Substitutions at the interface of a minibinder with a bacterial DNA repair methyltransferase

The starting design is a helical minibinder of 77 residues that rests mainly through its third helix on the target, a bacterial methylated-DNA--protein-cysteine methyltransferase. All structures and binding outcomes described here are computed predictions, not measurements.

Target sequence: MTKTISIQYYTTAVGELILGATDGRLCLCDWRYRKMRDAVDNRIKKTLNAEFVEQGDAVIDLAIQQLEEYFLQQRRDFDVPLLTAGTGFQKLVWEQLQQIPYGSVASYKQLAEKMDNPKAVRAVASANGANALSILVPCHRIIGSNGQLVGYAGGLPAKQKLLALESDLFALS

Starting binder sequence: MLTAYEIYEILEKAYKETKDKEVKKAIKKEVKKIIKEFDENDDDLEDSELVLLAYLDPLLEAVEYDLGDEDWDKRFR

Co-folded model of the target and the binder:
Amino acid sequence: MTKTISIQYYTTAVGELILGATDGRLCLCDWRYRKMRDAVDNRIKKTLNAEFVEQGDAVIDLAIQQLEEYFLQQRRDFDVPLLTAGTGFQKLVWEQLQQIPYGSVASYKQLAEKMDNPKAVRAVASANGANALSILVPCHRIIGSNGQLVGYAGGLPAKQKLLALESDLFALS
Amino acid sequence: MLTAYEIYEILEKAYKETKDKEVKKAIKKEVKKIIKEFDENDDDLEDSELVLLAYLDPLLEAVEYDLGDEDWDKRFR
Repeated sequence: MTKTISIQYYTTAVGELILGATDGRLCLCDWRYRKMRDAVDNRIKKTLNAEFVEQGDAVIDLAIQQLEEYFLQQRRDFDVPLLTAGTGFQKLVWEQLQQIPYGSVASYKQLAEKMDNPKAVRAVASANGANALSILVPCHRIIGSNGQLVGYAGGLPAKQKLLALESDLFALS
Repeated sequence: MLTAYEIYEILEKAYKETKDKEVKKAIKKEVKKIIKEFDENDDDLEDSELVLLAYLDPLLEAVEYDLGDEDWDKRFR
């Protein structure tokens, strides 16, 4: 019997998210309207041998509660149990992304260097773009080497708002 | 003359609109061609090129999945 991934949608001030959970862990927290939505979804479903079913889940409720606190600037770190679906290399990149502190940023080159793999900058960029756990795995904290915003699955306006939210200089009104 | 990002957007749109496996094979070929050109231009890619590769890889992954291509399975070994 095929396993199920419970999914729900959650509207934020920054955009709409799809959240997914199975086996007591969050495996999807991503922008509902992004380029190549199907590629991310198919990877998750195939890797976990599961289908999406729109239904409630306690881990999704926990994730939504923590996201609400995050958007109110009452939470900086998440402790939702995560289940990543990807290659070993992708998982290493996503683990390194989680080490970028709230309110901090890094470049693709800096991340590859921190991984002691400076020749893998392209693969790091690809893994960053494949992240299915937006915000909780903070791929929005990767910026250009010159400090400019350089792309984001949820769009640059969303990325700018997330970075502004995390900055001590800006707060939600 | 189209930029690489503009070519990506055309290919992504074509992918979303097609059900034809031959069109998907052509998309796969063009995406791989662009990626190979970046591989041939040394290791010191600009940030804009890294972002473009981050868009191209999911498109390649999606088309491989639809085609039943063994390259999709190889990604996850």

Early in binder helix 3, D47 hydrogen bonds to the backbone of target S145, L50 lies against target Y108, V121 and A125, and V51 meets target V150 and G151. Further along, binder P58 and L59 join E12 and Y15 of helix 1 around target M36. Binder D39 in helix 2 forms a salt bridge with target R122, and helix 4 reaches target R43 and K46. Each mutant is made from, and compared with, the best design so far, called the template. Substitutions always refer to the binder.

The first mutant carries L53I, at a helix 3 leucine that rests against target R122. It ranks about level with the starting design, which remains the template. The isoleucine keeps that contact and adds target S126, so moving the side chain's branch point appears to be tolerated.

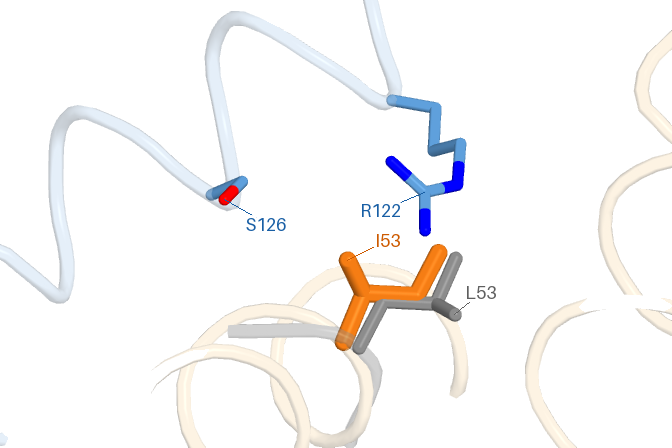
L53I beside target R122 and S126, with the old side chain in gray, the new one in orange and target residues in blue. Each close-up shows one of several predicted models, with close polar atoms joined by dashes; the text counts only contacts that most of the models share.

Y55G+L59A shortens two helix 3 residues, a tyrosine that grazes target G151 and Y152 and a leucine that contacts target M36. Predicted affinity is far lower. The mutant cannot be placed reliably on the target. Lost hydrophobic surface and the flexibility of glycine within a helix are both plausible causes, and the pair does not separate them.

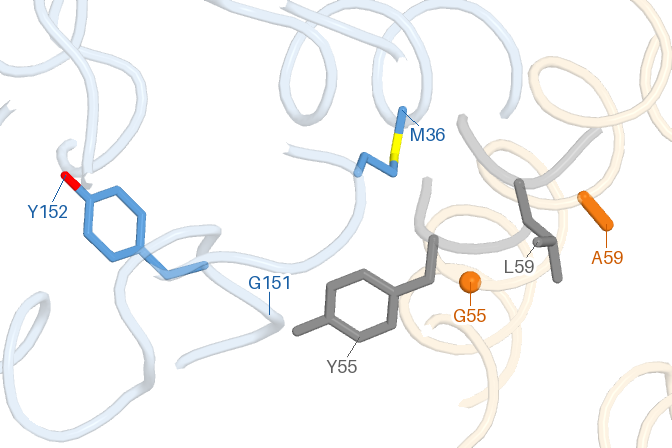
Y55G+L59A with target M36, G151 and Y152.

Y65F+W72Y exchanges aromatic residues in helices 3 and 4, which lie against target N42 and K46, respectively. This mutant is superior by the score and becomes the template. Both new rings keep the same partners, while binder F76 loses contact with target T87. These contacts do not explain the gain, and neither substitution can be credited alone.

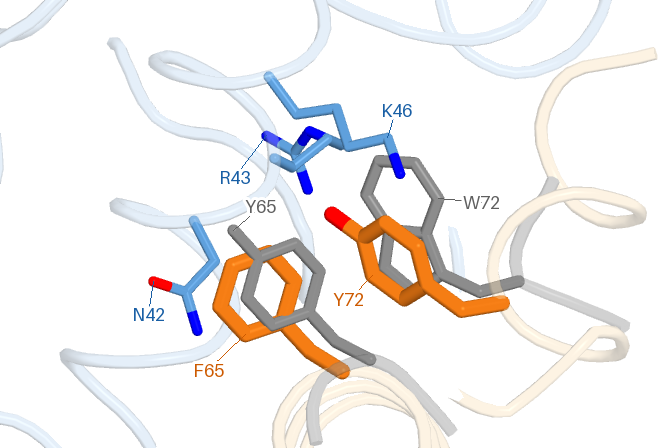
Y65F+W72Y with target N42, R43 and K46.

In D42E+Y72I, the loop aspartate being replaced only brushes target K119 and R122, whereas the tyrosine leans on target K46. The mutant ranks worse and is set aside. Binder E42 reaches target R122, and new polar contacts form elsewhere, but I72 has no lasting partner. Binder Y15, Y55 and F65 also lose interactions with target M36, Y152 and N42, respectively. Isoleucine may be too short to cover the lysine's aliphatic stem as a ring does, although D42E could share the blame.

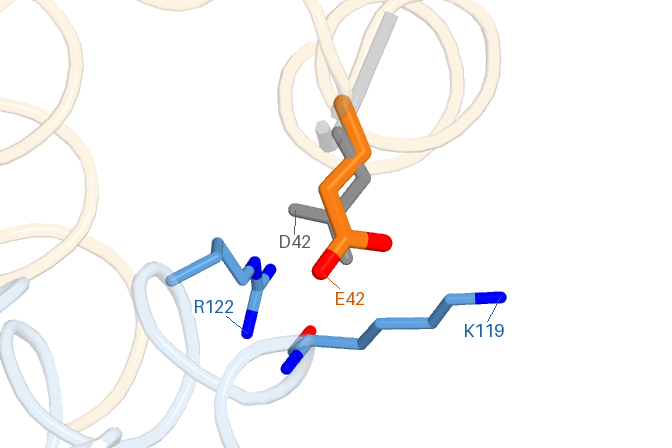
D42E with target K119 and R122.

Y55F+E61Y alters a tyrosine that, in the template, hydrogen bonds to the backbone of target Y152, and a glutamate at the fringe of target A39 and R43. The result is a lower predicted affinity. Binder F55 makes no persistent contact, and Y61 only skims target S126. The cost may come from removing the hydroxyl, from replacing an acid near an arginine with a bulky ring, or from both.

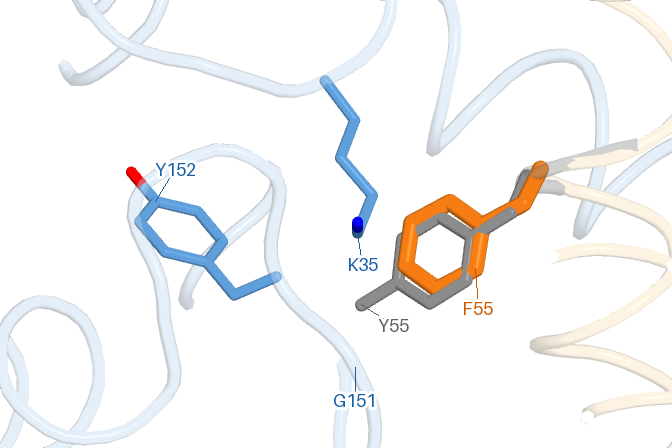
Y55F with target K35, G151 and Y152.

L50G+Y72F replaces the leucine seated among target Y108, V121, R122 and A125 and takes the hydroxyl off the ring beside target K46. By the score it is far inferior, and no dependable binding arrangement emerges. L50G is the likelier cause, since glycine would uncover a largely nonpolar patch and loosen the helix, but it is not tested alone.

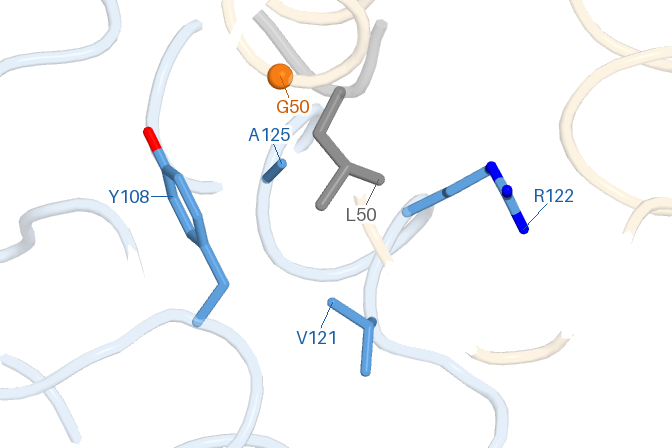
L50G with target Y108, V121, R122 and A125.

D39N+L53F changes two neighbors of target R122, the aspartate that pairs with its charge and the leucine that lies along it. Predicted affinity is essentially unchanged, and the template stays. Binder F53 maintains the arginine contact, N39 retains only a faint one, and Y55 loses its hydrogen bond to target Y152. Both polar interactions seem dispensable here, unless the phenylalanine compensates for them.

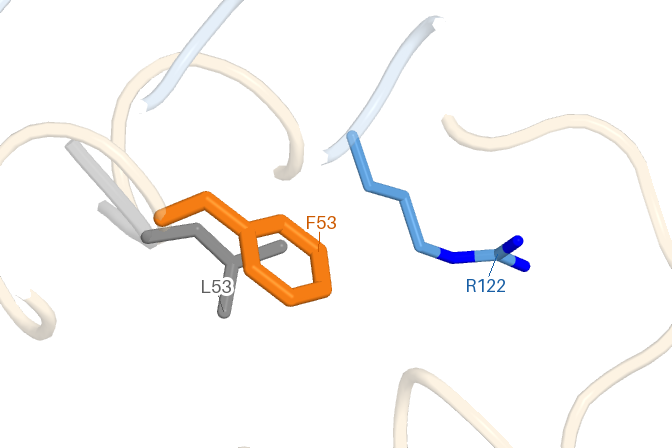
L53F with target R122.

Y8F+D43N involves a helix 1 tyrosine against target K35 and a loop aspartate just within reach of target K119. The ranking hardly moves, and neither substitution is kept. Binder F8 still lies on target K35, while N43 has no regular contact. This suggests that the hydroxyl and the loop charge contribute little.

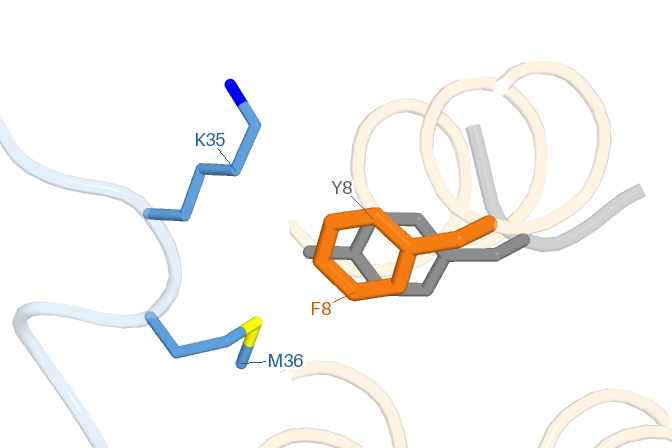
Y8F with target K35 and M36.

L50I+Y72W puts an isomer in place of the leucine on target Y108, V121, R122 and A125, and restores tryptophan where tyrosine meets target K46. Mutant and template are comparable by the score, so the template is retained. Binder I50 holds only target Y108 and V121, but W72 spans target R43 and K46. Binder E12 and D57 gain salt bridges to target K35 and R122, respectively. A branched aliphatic residue at 50 and a ring at 72 appear sufficient, though gains and losses could be cancelling.

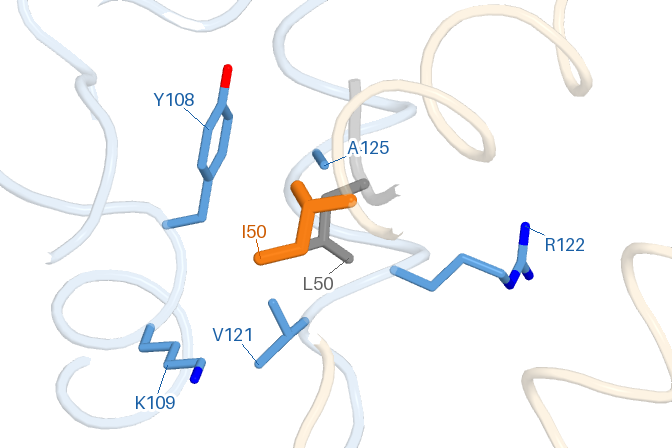
L50I with target Y108, K109, V121, R122 and A125.

D47Y+Y72Q replaces the aspartate that sits against target G144 and bonds to the backbone of target S145, along with the tyrosine on target K46. It ranks far worse, and its position on the target is uncertain. A small carboxylate suits a close approach to a loop backbone, where tyrosine probably does not fit. Losing the ring at binder position 72 may add to the penalty.

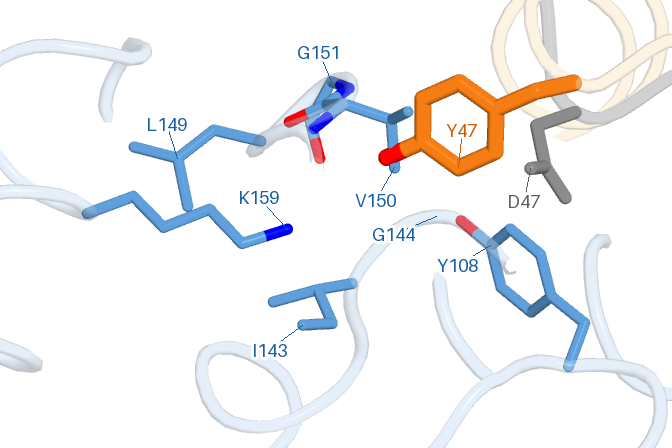
D47Y, laid onto the template's pose, with target Y108, I143, G144, L149, V150, G151 and K159.

E70P introduces proline in helix 4, at a glutamate with no sustained target contact. Predicted affinity stays about the same, and the substitution is not carried forward. The proline is likewise clear of the target, and the local backbone apparently accommodates it.

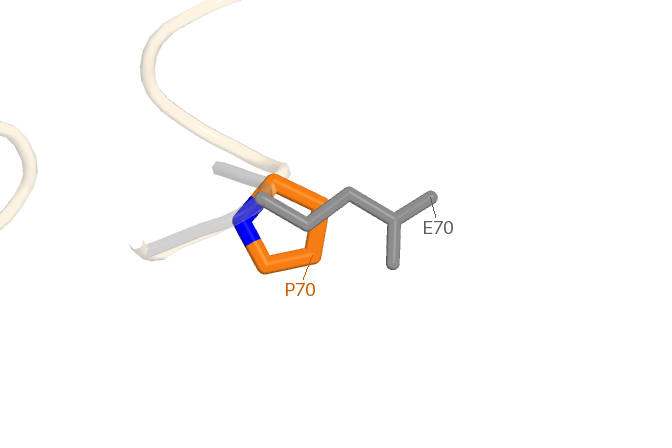
E70P, with no target residue near enough to be drawn.

A54S+F76Q makes two positions more polar, a helix 3 alanine lightly touching target A125, S126 and G129 and a helix 4 phenylalanine against target R43. Predicted affinity is higher, and the mutant becomes the template. Binder S54 makes only marginal contact with target A125 and S126, as does Q76 with target R43 and T87. The contacts offer no clear reason for the gain, which could belong to either substitution.

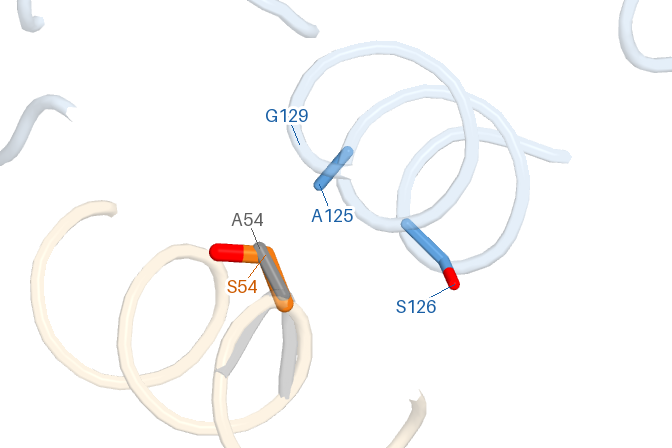
A54S with target A125, S126 and G129.

P58L replaces a proline within helix 3 that touches target M36. The mutant ranks far better and is adopted as the template. The leucine keeps target M36 and extends to target A39 and A130. Elsewhere, binder E61 gains contact with target A39 and a salt bridge to target R43, and binder D47 adds a hydrogen bond to target S145. Leucine probably fills a nonpolar space that proline leaves open. It also restores a backbone amide hydrogen, which may make the helix more regular and seat its other side chains better.

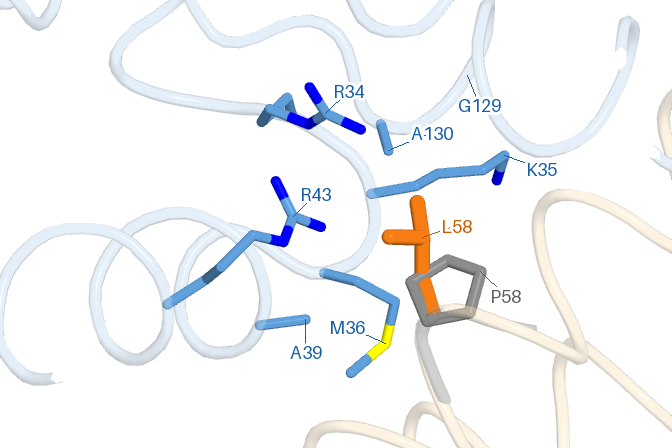
P58L with target R34, K35, M36, A39, R43, G129 and A130.

A62G removes a helix 3 methyl group that rests on target A39. The mutant is neither superior nor inferior by the score, and the template stands. Glycine only grazes target M36 and A39, binder E61 no longer rests on target A39, and the bond from binder Y55 to target Y152 disappears. These interactions seem to carry little weight in this setting.

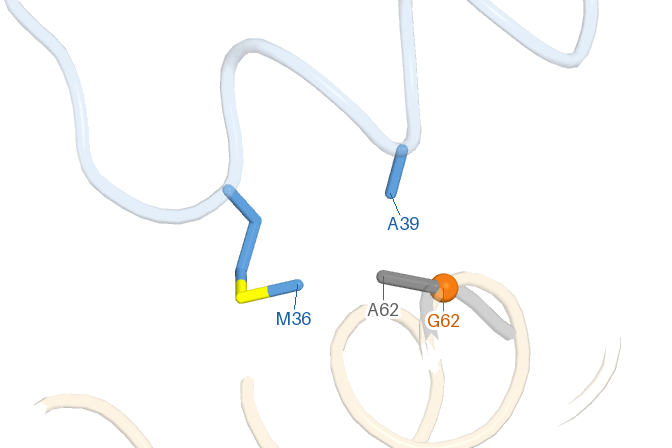
A62G with target M36 and A39.

D42A+L53V trims a loop aspartate, now without a stable target partner, and the leucine beside target R122. There is no appreciable change in predicted affinity, and the pair is not kept. Binder V53 still meets the arginine, which A42 just brushes. Binder S54 and D57 settle against target S126, while D47 loses its added hydrogen bond and Y55 its bond to target Y152. A smaller hydrophobic residue appears adequate at position 53.

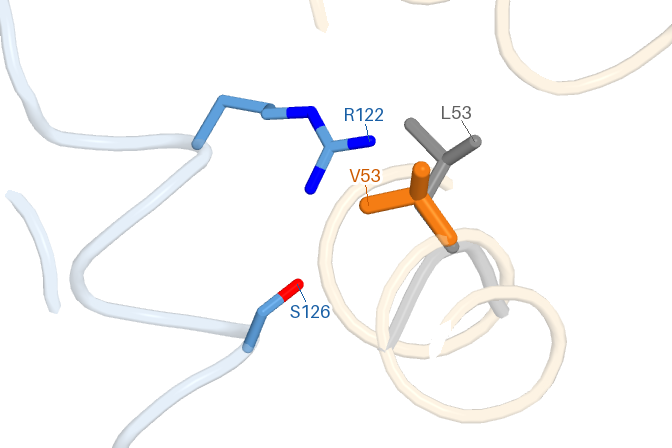
L53V, from D42A+L53V, with target R122 and S126.

L53V+A62G shortens both the leucine on target R122 and the alanine on target A39. It ranks on a par with the template, which is retained. Valine keeps the arginine contact, and binder S54 and D57 again lie against target S126. Binder L58, E61 and G62 have less contact with target A39, and Y55 loses its bond to target Y152. The modelled interface seems able to absorb these small shifts.

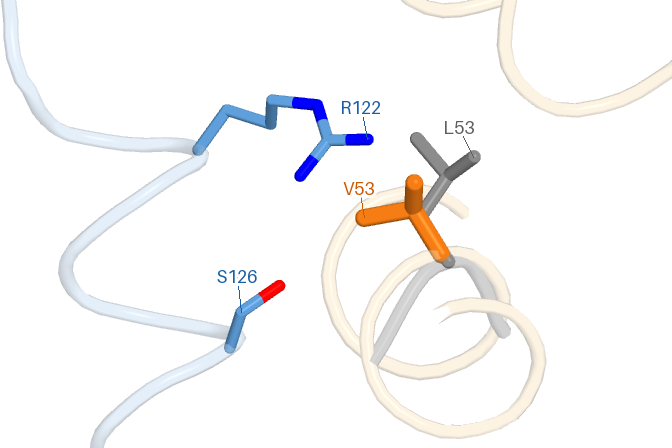
L53V, from L53V+A62G, with target R122 and S126.

The best design overall is A54S+P58L+Y65F+W72Y+F76Q. It ranks far better than the starting design, and its interface is predicted with confidence.

Final binder sequence: MLTAYEIYEILEKAYKETKDKEVKKAIKKEVKKIIKEFDENDDDLEDSELVLLSYLDLLLEAVEFDLGDEDYDKRQR

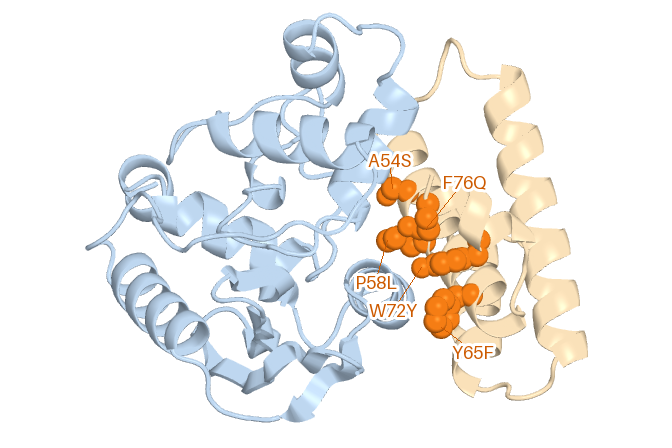
The whole final complex, with the target in pale blue, the binder in pale orange and side chains that differ from the start as orange spheres.

Against this target, the predictions favor a helix that covers two nonpolar patches. Binder position 58 gives the clearest evidence, with leucine much preferred to proline against target M36, A39 and A130, and binder Y15 and L59 also flank that methionine. At the other patch, around target Y108 and V121, binder position 50 takes leucine or isoleucine, next to V51. The predictions also favor keeping aspartate at binder position 47, beside the target G144 and S145 loop, and an aromatic ring at 72, against target K46. Binder F65 with Y72, and S54 with Q76, are favored as pairs. Binder D39, D57, E61 and D73 complement the positive charges of target R122, R43 and K46, although the D39 salt bridge appears expendable.

Binder position 53 accepts hydrophobic residues of several sizes, and positions 8, 43, 62 and 70 tolerate the substitutions tried. The predictions disfavor glycine at 50, stripping the side chains at 55 and 59 together, a bulky ring at 47, nonaromatic residues at 72, and Y55F combined with E61Y. Each of these cautions rests on paired substitutions, so the share of any single position remains an inference.